The target is the putative pterin-4-alpha-carbinolamine dehydratase from Ephemeroptericola cinctiostellae.

Target sequence: MVDVSDELKNSVECLSGWDHDVLFSMIHKTFVFKNFNQAFGFMTRVALYAEQVNHHPDWRNAWNTVHVILTTVDVGGLTIKDVAMAEFMDGVHSQIQAF

Starting nanobody, numbered sequentially along the chain: QVQLQESGGGLVQAGGSLRLSCAASGSISIINAMGWYRQAPGKQREFVAISLIVTIMIAGSVKGRFTISRDNAKNTVYLQMNSLEPEDTAVYYCNVLTPTNKYWGQGTQVTVSA

Structure prediction before any mutation:
């Protein structure tokens, strides 16, 4: 397990609505949408970003809900890529909710 | 409420194997992650292995020796521990993540003698 820096821990703590385990090995959040169309649109937008940055979430969708766990598997813990992904997801979620 | 029942701990000689089980029961609709942490005397609890929604993550210190598997129909996670070393001696705790809550087991003692 890679030791998580204080800077990374602070970045994680600044995320809204994301929970972490006691060792900062992963973060997770559940996104709820109006309908399936929005949930799938969210996942589609995130998937394009994920492929562009070569960093992919561990996630599941059922109807209007997307359950997300973020971690960097080859490191065995959190990295700045997980924080960046969380911020991107929050941005997409906010854009979808605004319309 | 979710209840966790851990089993499979005990005393084993170095080089031996154990298989831990953790069964979740109660008011469960969905389990997103199930896994194992451990705590040796006088040390902080540390991550061992977890079955996430799709993939798995295993601590570097046990990679190649421990494997994790999950039976979603039984809401049960397993930790197969091979090539055990005295340094693996700890209380092993089951951890379960649902969409709304985290749950911890009571812990099961694993002792590896030289």
């Amino acid at each position: 397990m890679v030791d998580v820096s204080d800077e990374l821990k602070n970045s994680v703590e600044c995320l809204s609505g994301w929970d972490h385990d006691v060792l900062f090995s992963m973060i997770h959040k559940t996104f709820v949408f109006k309908n399936f169309n929005q949930a799938f649109g969210f996942m589609t937008r995130v998937a394009l970003y994920a492929e562009q940055v070569n960093h992919h979430p561990d996630w599941r969708n059922a109807w209007n809900t997307v359950h997300v766990i973020l971690t960097t598997v080859d490191v065995g813990g959190l990295t700045i890529k997980d924080v960046a992904m969380a911020e991107f997801m929050d941005g997409v979620h906010s854009q979808i909710q605004a319309f | 409420q979710v209840q966790l029942q851990e089993s499979g701990g005990g005393l084993v000689q170095a080089g031996g194997s154990l298989r831990l089980s953790c069964a979740a029961s109660g008011s469960i609709s969905i389990i997103n992650a199930m896994g194992w942490y451990r705590q040796a005397p006088g040390k902080q609890r540390e991550f061992v292995a977890i079955s996430l929604i799709v993939t798995i993550m295993i601590a570097g210190s046990v990679k190649g020796r421990f494997t994790i598997s999950r039976d979603n129909a039984k809401n049960t996670v397993y930790l197969q521990m091979n090539s055990l070393e005295p340094e693996d001696t700890a209380v092993y705790y089951c951890n379960v993540l649902t969409p709304t809550n985290k749950y911890w087991g009571q812990g099961t003692q694993v002792t590896v003698s030289a």

All structures and binding outcomes described here are computed predictions, not measurements.

## Design 1: Ile50Lys

Ile50Lys replaces a binder CDR2 residue that rests against target Met26. The design is less likely to bind, by the model, and the starting nanobody remains the parent sequence. No reliable pose is obtained, but a charged lysine is probably a poor partner for the nonpolar methionine.

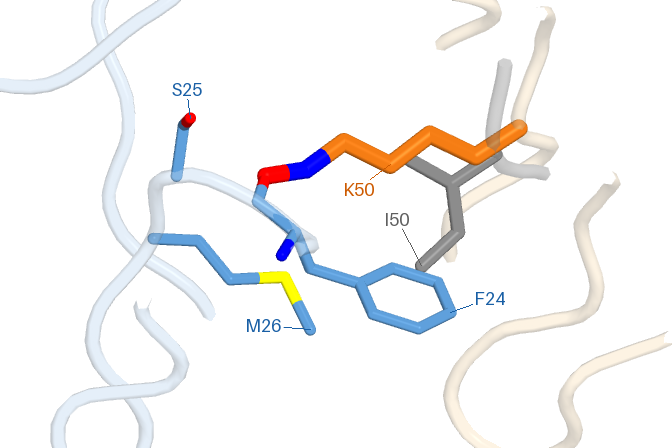
Ile50Lys is shown with the old side chain in gray, the new one in orange, and target Phe24, Ser25 and Met26 in blue. Each close-up shows one of several predicted models, with close polar atoms joined by dashes; a bond that most other predictions lack is treated as absent in the text.

## Design 2: Leu52Val

Leu52Val shortens a CDR2 side chain that contacts target Asp58 and Ile69. It comes out behind in the prediction and is dropped. The model cannot place this binder with confidence; valine, though still hydrophobic, may be too short to reach the target strands.

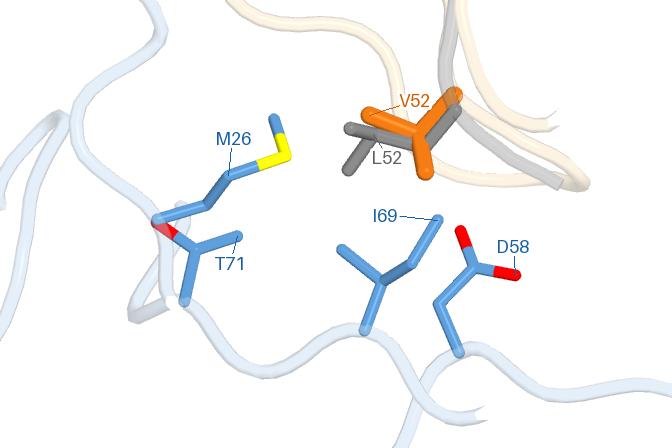
Leu52Val is shown with target Met26, Asp58, Ile69 and Thr71.

## Design 3: Lys102Pro

In CDR3, Lys102Pro replaces a lysine that hydrogen-bonds to the backbone of target His20. The mutation is predicted to be damaging and is not kept. The resulting pose is uncertain. Proline cannot donate a hydrogen bond and also restricts the backbone, and either property could matter.

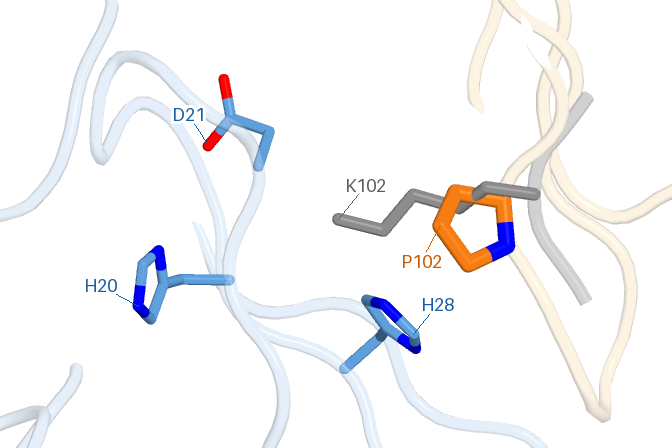
Lys102Pro is shown with target His20, Asp21 and His28.

## Design 4: Ile53Thr/Pro99Gly

Ile53Thr/Pro99Gly alters two loops. In CDR2, Ile53 makes a backbone hydrogen bond to target Asp58 and lies against Asp58, Trp59, Arg60, His67 and Ile69, while Pro99 in CDR3 touches target His67. The design is inferior by the score and is discarded. No dependable complex emerges. Lost nonpolar bulk at 53 or a looser CDR3 could be responsible, but the effects cannot be separated.

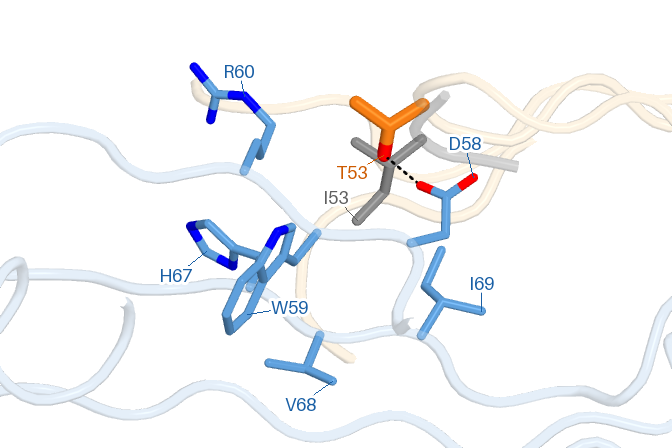
Ile53Thr is shown with target Asp58, Trp59, Arg60, His67 and Ile69.

## Design 5: Leu97Gln

Leu97Gln puts an amide where a CDR3 leucine meets target His28 and Ile69. The parent sequence stays ahead in the prediction. The variant's contacts are unresolved, although covering a polar amide with the target's isoleucine would plausibly cost hydrogen bonds to water without replacing them.

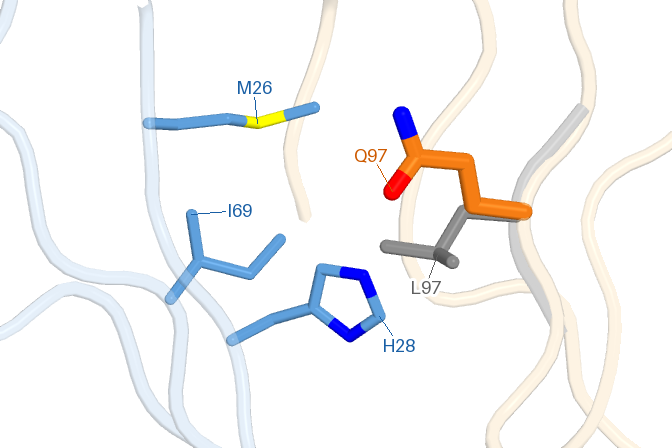
Leu97Gln is overlaid on the parent pose, with target Met26, His28 and Ile69.

## Design 6: Lys102Ser

Lys102Ser places a small polar residue at the CDR3 position that bonds to the backbone of target His20. By the model, this design is less likely to bind, and lysine stays. There is no trustworthy pose to inspect. Since serine and proline both fall short, the length or charge of lysine may be useful here.

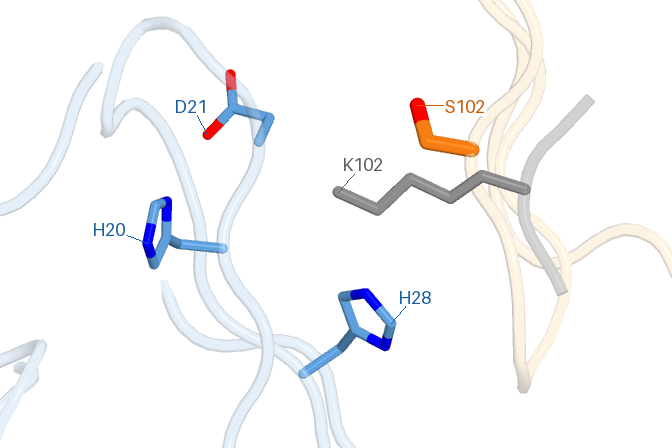
Lys102Ser is shown with target His20, Asp21 and His28.

## Design 7: Ile53Trp/Pro99Thr

Ile53Trp/Pro99Thr enlarges the CDR2 residue covering the target patch around Trp59 and replaces the CDR3 proline beside target His67. The pair is predicted to be tolerated without clear gain, so the parent sequence is unchanged.

Trp53 covers the same patch but loses the backbone hydrogen bond, and Thr99 only grazes the target. The pose shifts: binder Ile30 reaches target His67, and binder Asn32 hydrogen-bonds to target His28 and touches Ile69. Meanwhile, binder Tyr37 loses its hydrogen bond to target Asp21, and binder Phe47 and Ile50 leave target Met1 and Met26, respectively. These gains and losses seem to cancel.

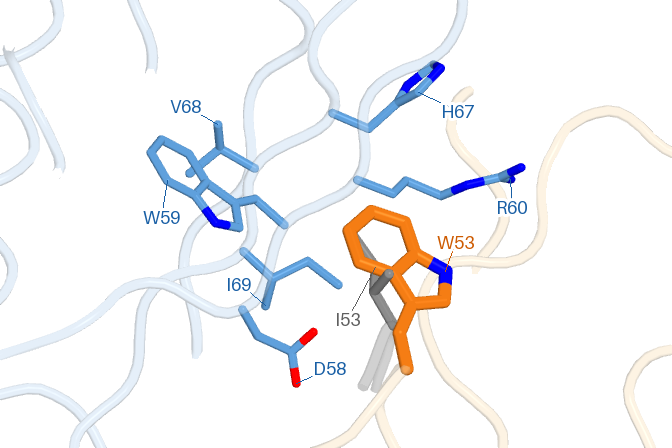
Ile53Trp is shown with target Asp58, Trp59, Arg60, His67 and Ile69.

## Design 8: Met57Phe/Leu97Lys

Met57Phe/Leu97Lys changes a CDR2 methionine lying on target Thr71 and Gly76, along with the CDR3 leucine next to target His28 and Ile69. The combination is predicted to be damaging and is set aside. Its binding mode is unclear. As with glutamine, polarity at 97 is a plausible cause, though the rigid phenylalanine may contribute.

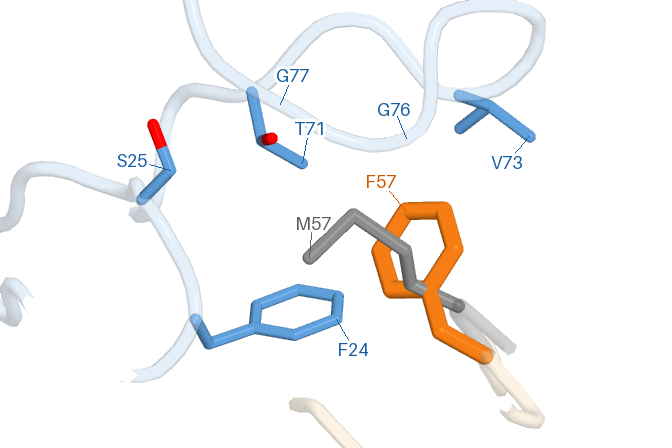
Met57Phe is shown with target Ser25, Thr71, Val73 and Gly76.

## Design 9: Leu52Ser/Leu97Gln

Leu52Ser/Leu97Gln substitutes polar residues for two binder leucines that both touch target Ile69. It comes out behind in the prediction, and both leucines remain. The model finds no convincing pose, possibly because Ile69 loses hydrophobic cover. Leu97Gln is already unfavorable alone, so the serine's share is unknown.

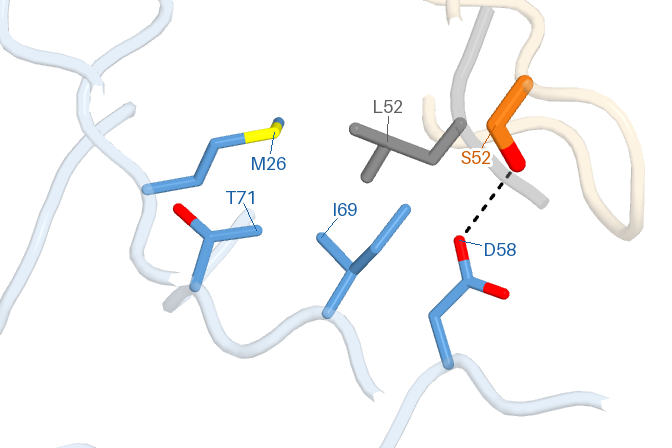
Leu52Ser is shown with target Met26, Asp58, Ile69 and Thr71.

## Design 10: Leu52Met/Val54Thr

Leu52Met/Val54Thr falls within CDR2, where Leu52 contacts target Asp58 and Ile69, and Val54 makes a backbone hydrogen bond to Asp58. The design is superior by the score and becomes the parent sequence.

Met52 lies against target Ile69 and Thr71. Thr54 keeps the backbone bond and adds a side-chain hydrogen bond to target Asp58. Threonine resembles valine in shape but offers the carboxylate a hydroxyl, while methionine provides flexible nonpolar reach. Either or both could explain the gain.

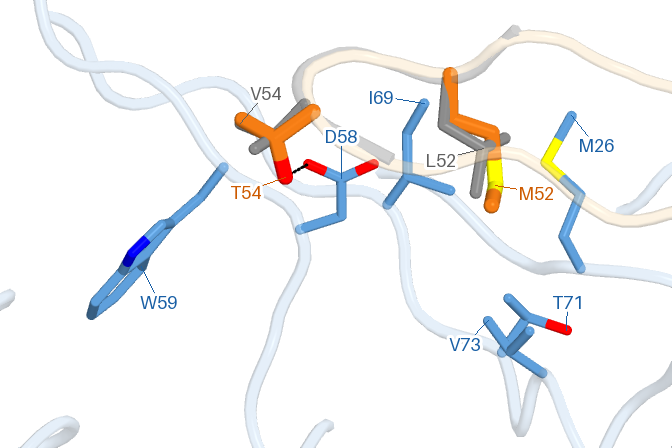
Leu52Met/Val54Thr is shown with target Met26, Asp58, Ile69 and Thr71.

## Design 11: Asn32Leu

Asn32Leu replaces a CDR1 asparagine in only marginal contact with target Arg60, His67 and Ile69. This design is far more likely to bind, by the model, and is carried forward as the parent sequence.

Leu32 sits against target His67, and binder framework residue Glu46 gains a contact with target Met1. The large improvement belongs to this single mutation. Leucine probably fits against the histidine ring better than an amide that had no hydrogen-bond partner on the target.

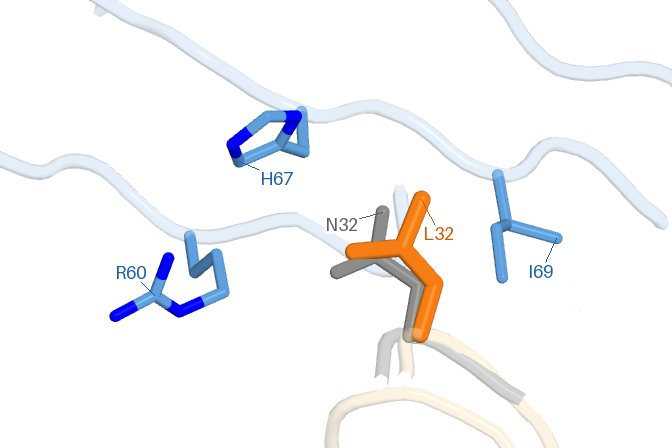
Asn32Leu is shown with target Arg60, His67 and Ile69.

## Design 12: Ile30Leu/Thr55Arg

Ile30Leu/Thr55Arg changes a CDR1 residue touching target Arg60 and a CDR2 residue that now rests on target Asp58. The pair is predicted to be advantageous, and both mutations enter the parent sequence.

Leu30 contacts target His67 as well as Arg60. Arg55 hydrogen-bonds to the backbone of target His56 and lies along Asp58 and Val73, while binder Glu46 loses its contact with target Met1. Broader coverage of His67 may help, as may a long cationic side chain near acidic Asp58, but neither mutation is tested alone.

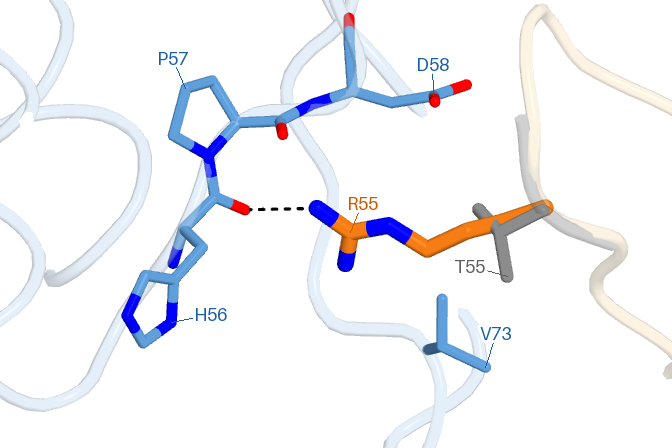
Thr55Arg is shown with target His56, Pro57, Asp58 and Val73.

## Design 13: Met52Lys

Met52Lys introduces a charge where the CDR2 methionine meets target Ile69 and Thr71. It comes out far behind in the prediction and is rejected. No pose is well supported. Lysine is also long and flexible, which suggests that this position needs nonpolar character as well as reach.

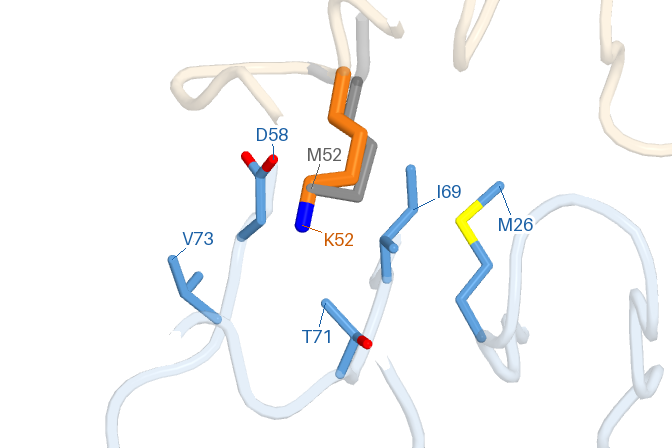
Met52Lys is shown with target Met26, Asp58, Ile69 and Thr71.

## Design 14: Leu32Asp/Ile53Leu

Leu32Asp/Ile53Leu makes the CDR1 contact with target His67 acidic and moves the branch point of the CDR2 side chain over the target's Trp59 patch. The design is markedly inferior by the score, and neither mutation is kept. Its interface cannot be modelled reliably. Loss of the favorable Leu32 is a likely cause, although the altered shape at 53 may also count.

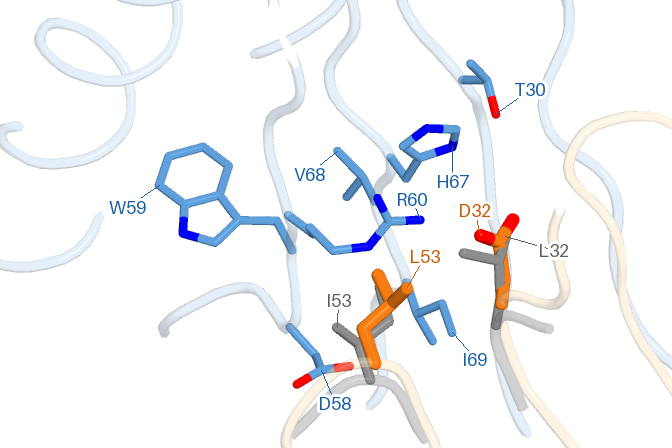
Leu32Asp/Ile53Leu is shown with target Asp58, Trp59, Arg60, His67 and Ile69.

## Design 15: Leu32Val/Ile56Trp

Leu32Val/Ile56Trp shortens the CDR1 leucine on target His67 and enlarges a CDR2 residue that just brushes target Val73. The pair is predicted to be severely damaging, so the parent sequence stands.

Val32 touches target Ile69 instead of His67, and Trp56 remains peripheral. Binder Leu97 moves from target His28 to Met26, which binder Ile50 no longer contacts, and binder Trp104 meets target Val22. Valine may be too short for His67, but an effect of the bulky tryptophan cannot be excluded.

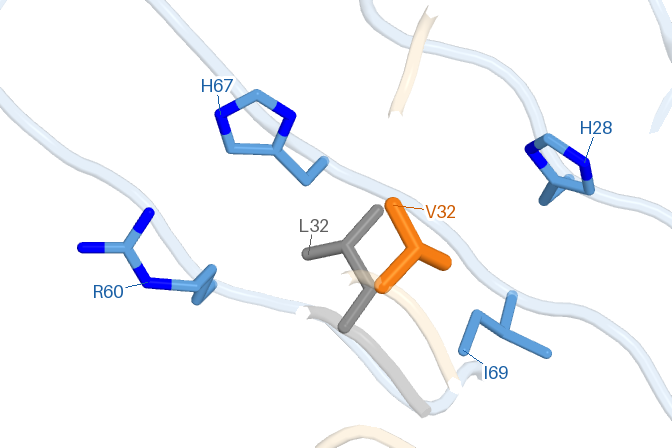
Leu32Val is shown with target His28, Arg60, His67 and Ile69.

## Design 16: Met57Gln

Met57Gln replaces a CDR2 methionine that now spans target Ser25, Thr71, Val73 and Gly76. It comes out about level in the prediction, and methionine is retained.

Gln57 hydrogen-bonds to target Thr71 and still touches Gly76. Binder Phe47 and Ile50 gain contact with target Phe24, as does binder Met52 with target Met26. Binder Tyr37 and Lys102 lose their hydrogen bonds to target Asp21 and His20, respectively. The exchange appears even, suggesting that those bonds can be compensated for.

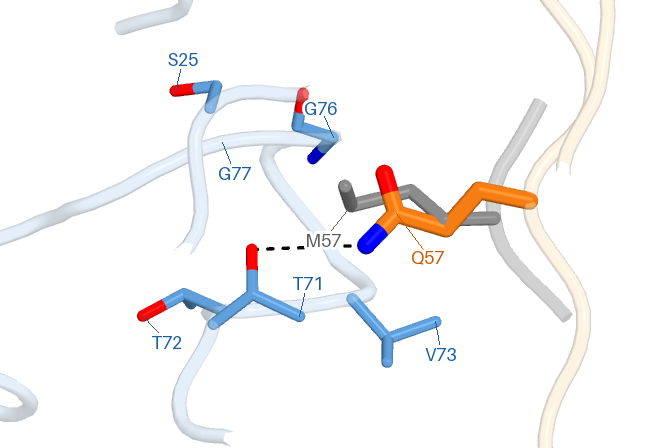
Met57Gln is shown with target Ser25, Thr71, Val73 and Gly76.

## Resulting sequence and target preferences

Design 12 is the best overall. It carries Ile30Leu/Asn32Leu/Leu52Met/Val54Thr/Thr55Arg, has a confidently modelled interface, and comes out far ahead of the starting nanobody in the prediction.

Final sequence: QVQLQESGGGLVQAGGSLRLSCAASGSISLILAMGWYRQAPGKQREFVAISMITRIMIAGSVKGRFTISRDNAKNTVYLQMNSLEPEDTAVYYCNVLTPTNKYWGQGTQVTVSA

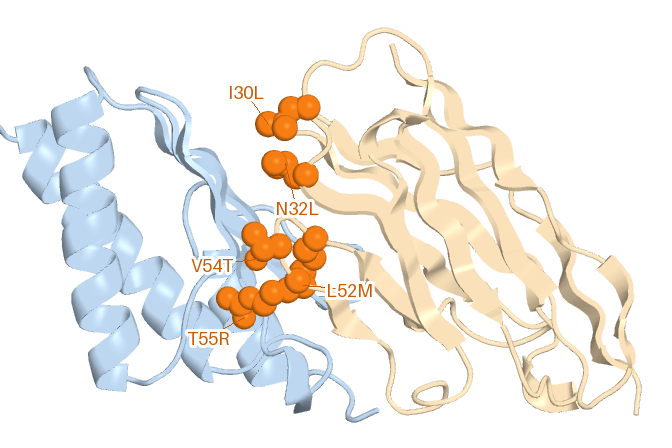
The whole final complex is shown with the target in pale blue, the binder in pale orange and the mutated side chains as orange spheres.

The predictions favor hydrophobic coverage of the target strands bearing Met26, His28, Arg60, His67 and Ile69. Leucine at binder position 32, against target His67, has the clearest individual support. Binder Ile50, Leu97 and a long nonpolar residue at 52 extend this surface, together with Leu30 and a bulky nonpolar residue at 53, although positions 30 and 53 are varied only in combinations.

Around target Asp58, the model favors polar partners: backbone hydrogen bonds from binder residues 53 and 54, a hydroxyl at 54, and an arginine at 55 that reaches the backbone of target His56. Each of these side chains is supported only as part of a pair. Binder position 102 prefers lysine to serine or proline, while 57 accepts methionine or glutamine.

The predictions argue against lysine at binder positions 50 and 52, shortening 52 to valine, and polar residues at 97. With less certainty about the individual mutations, they also disfavor aspartate or valine at 32 and the pairing of threonine at 53 with glycine at 99.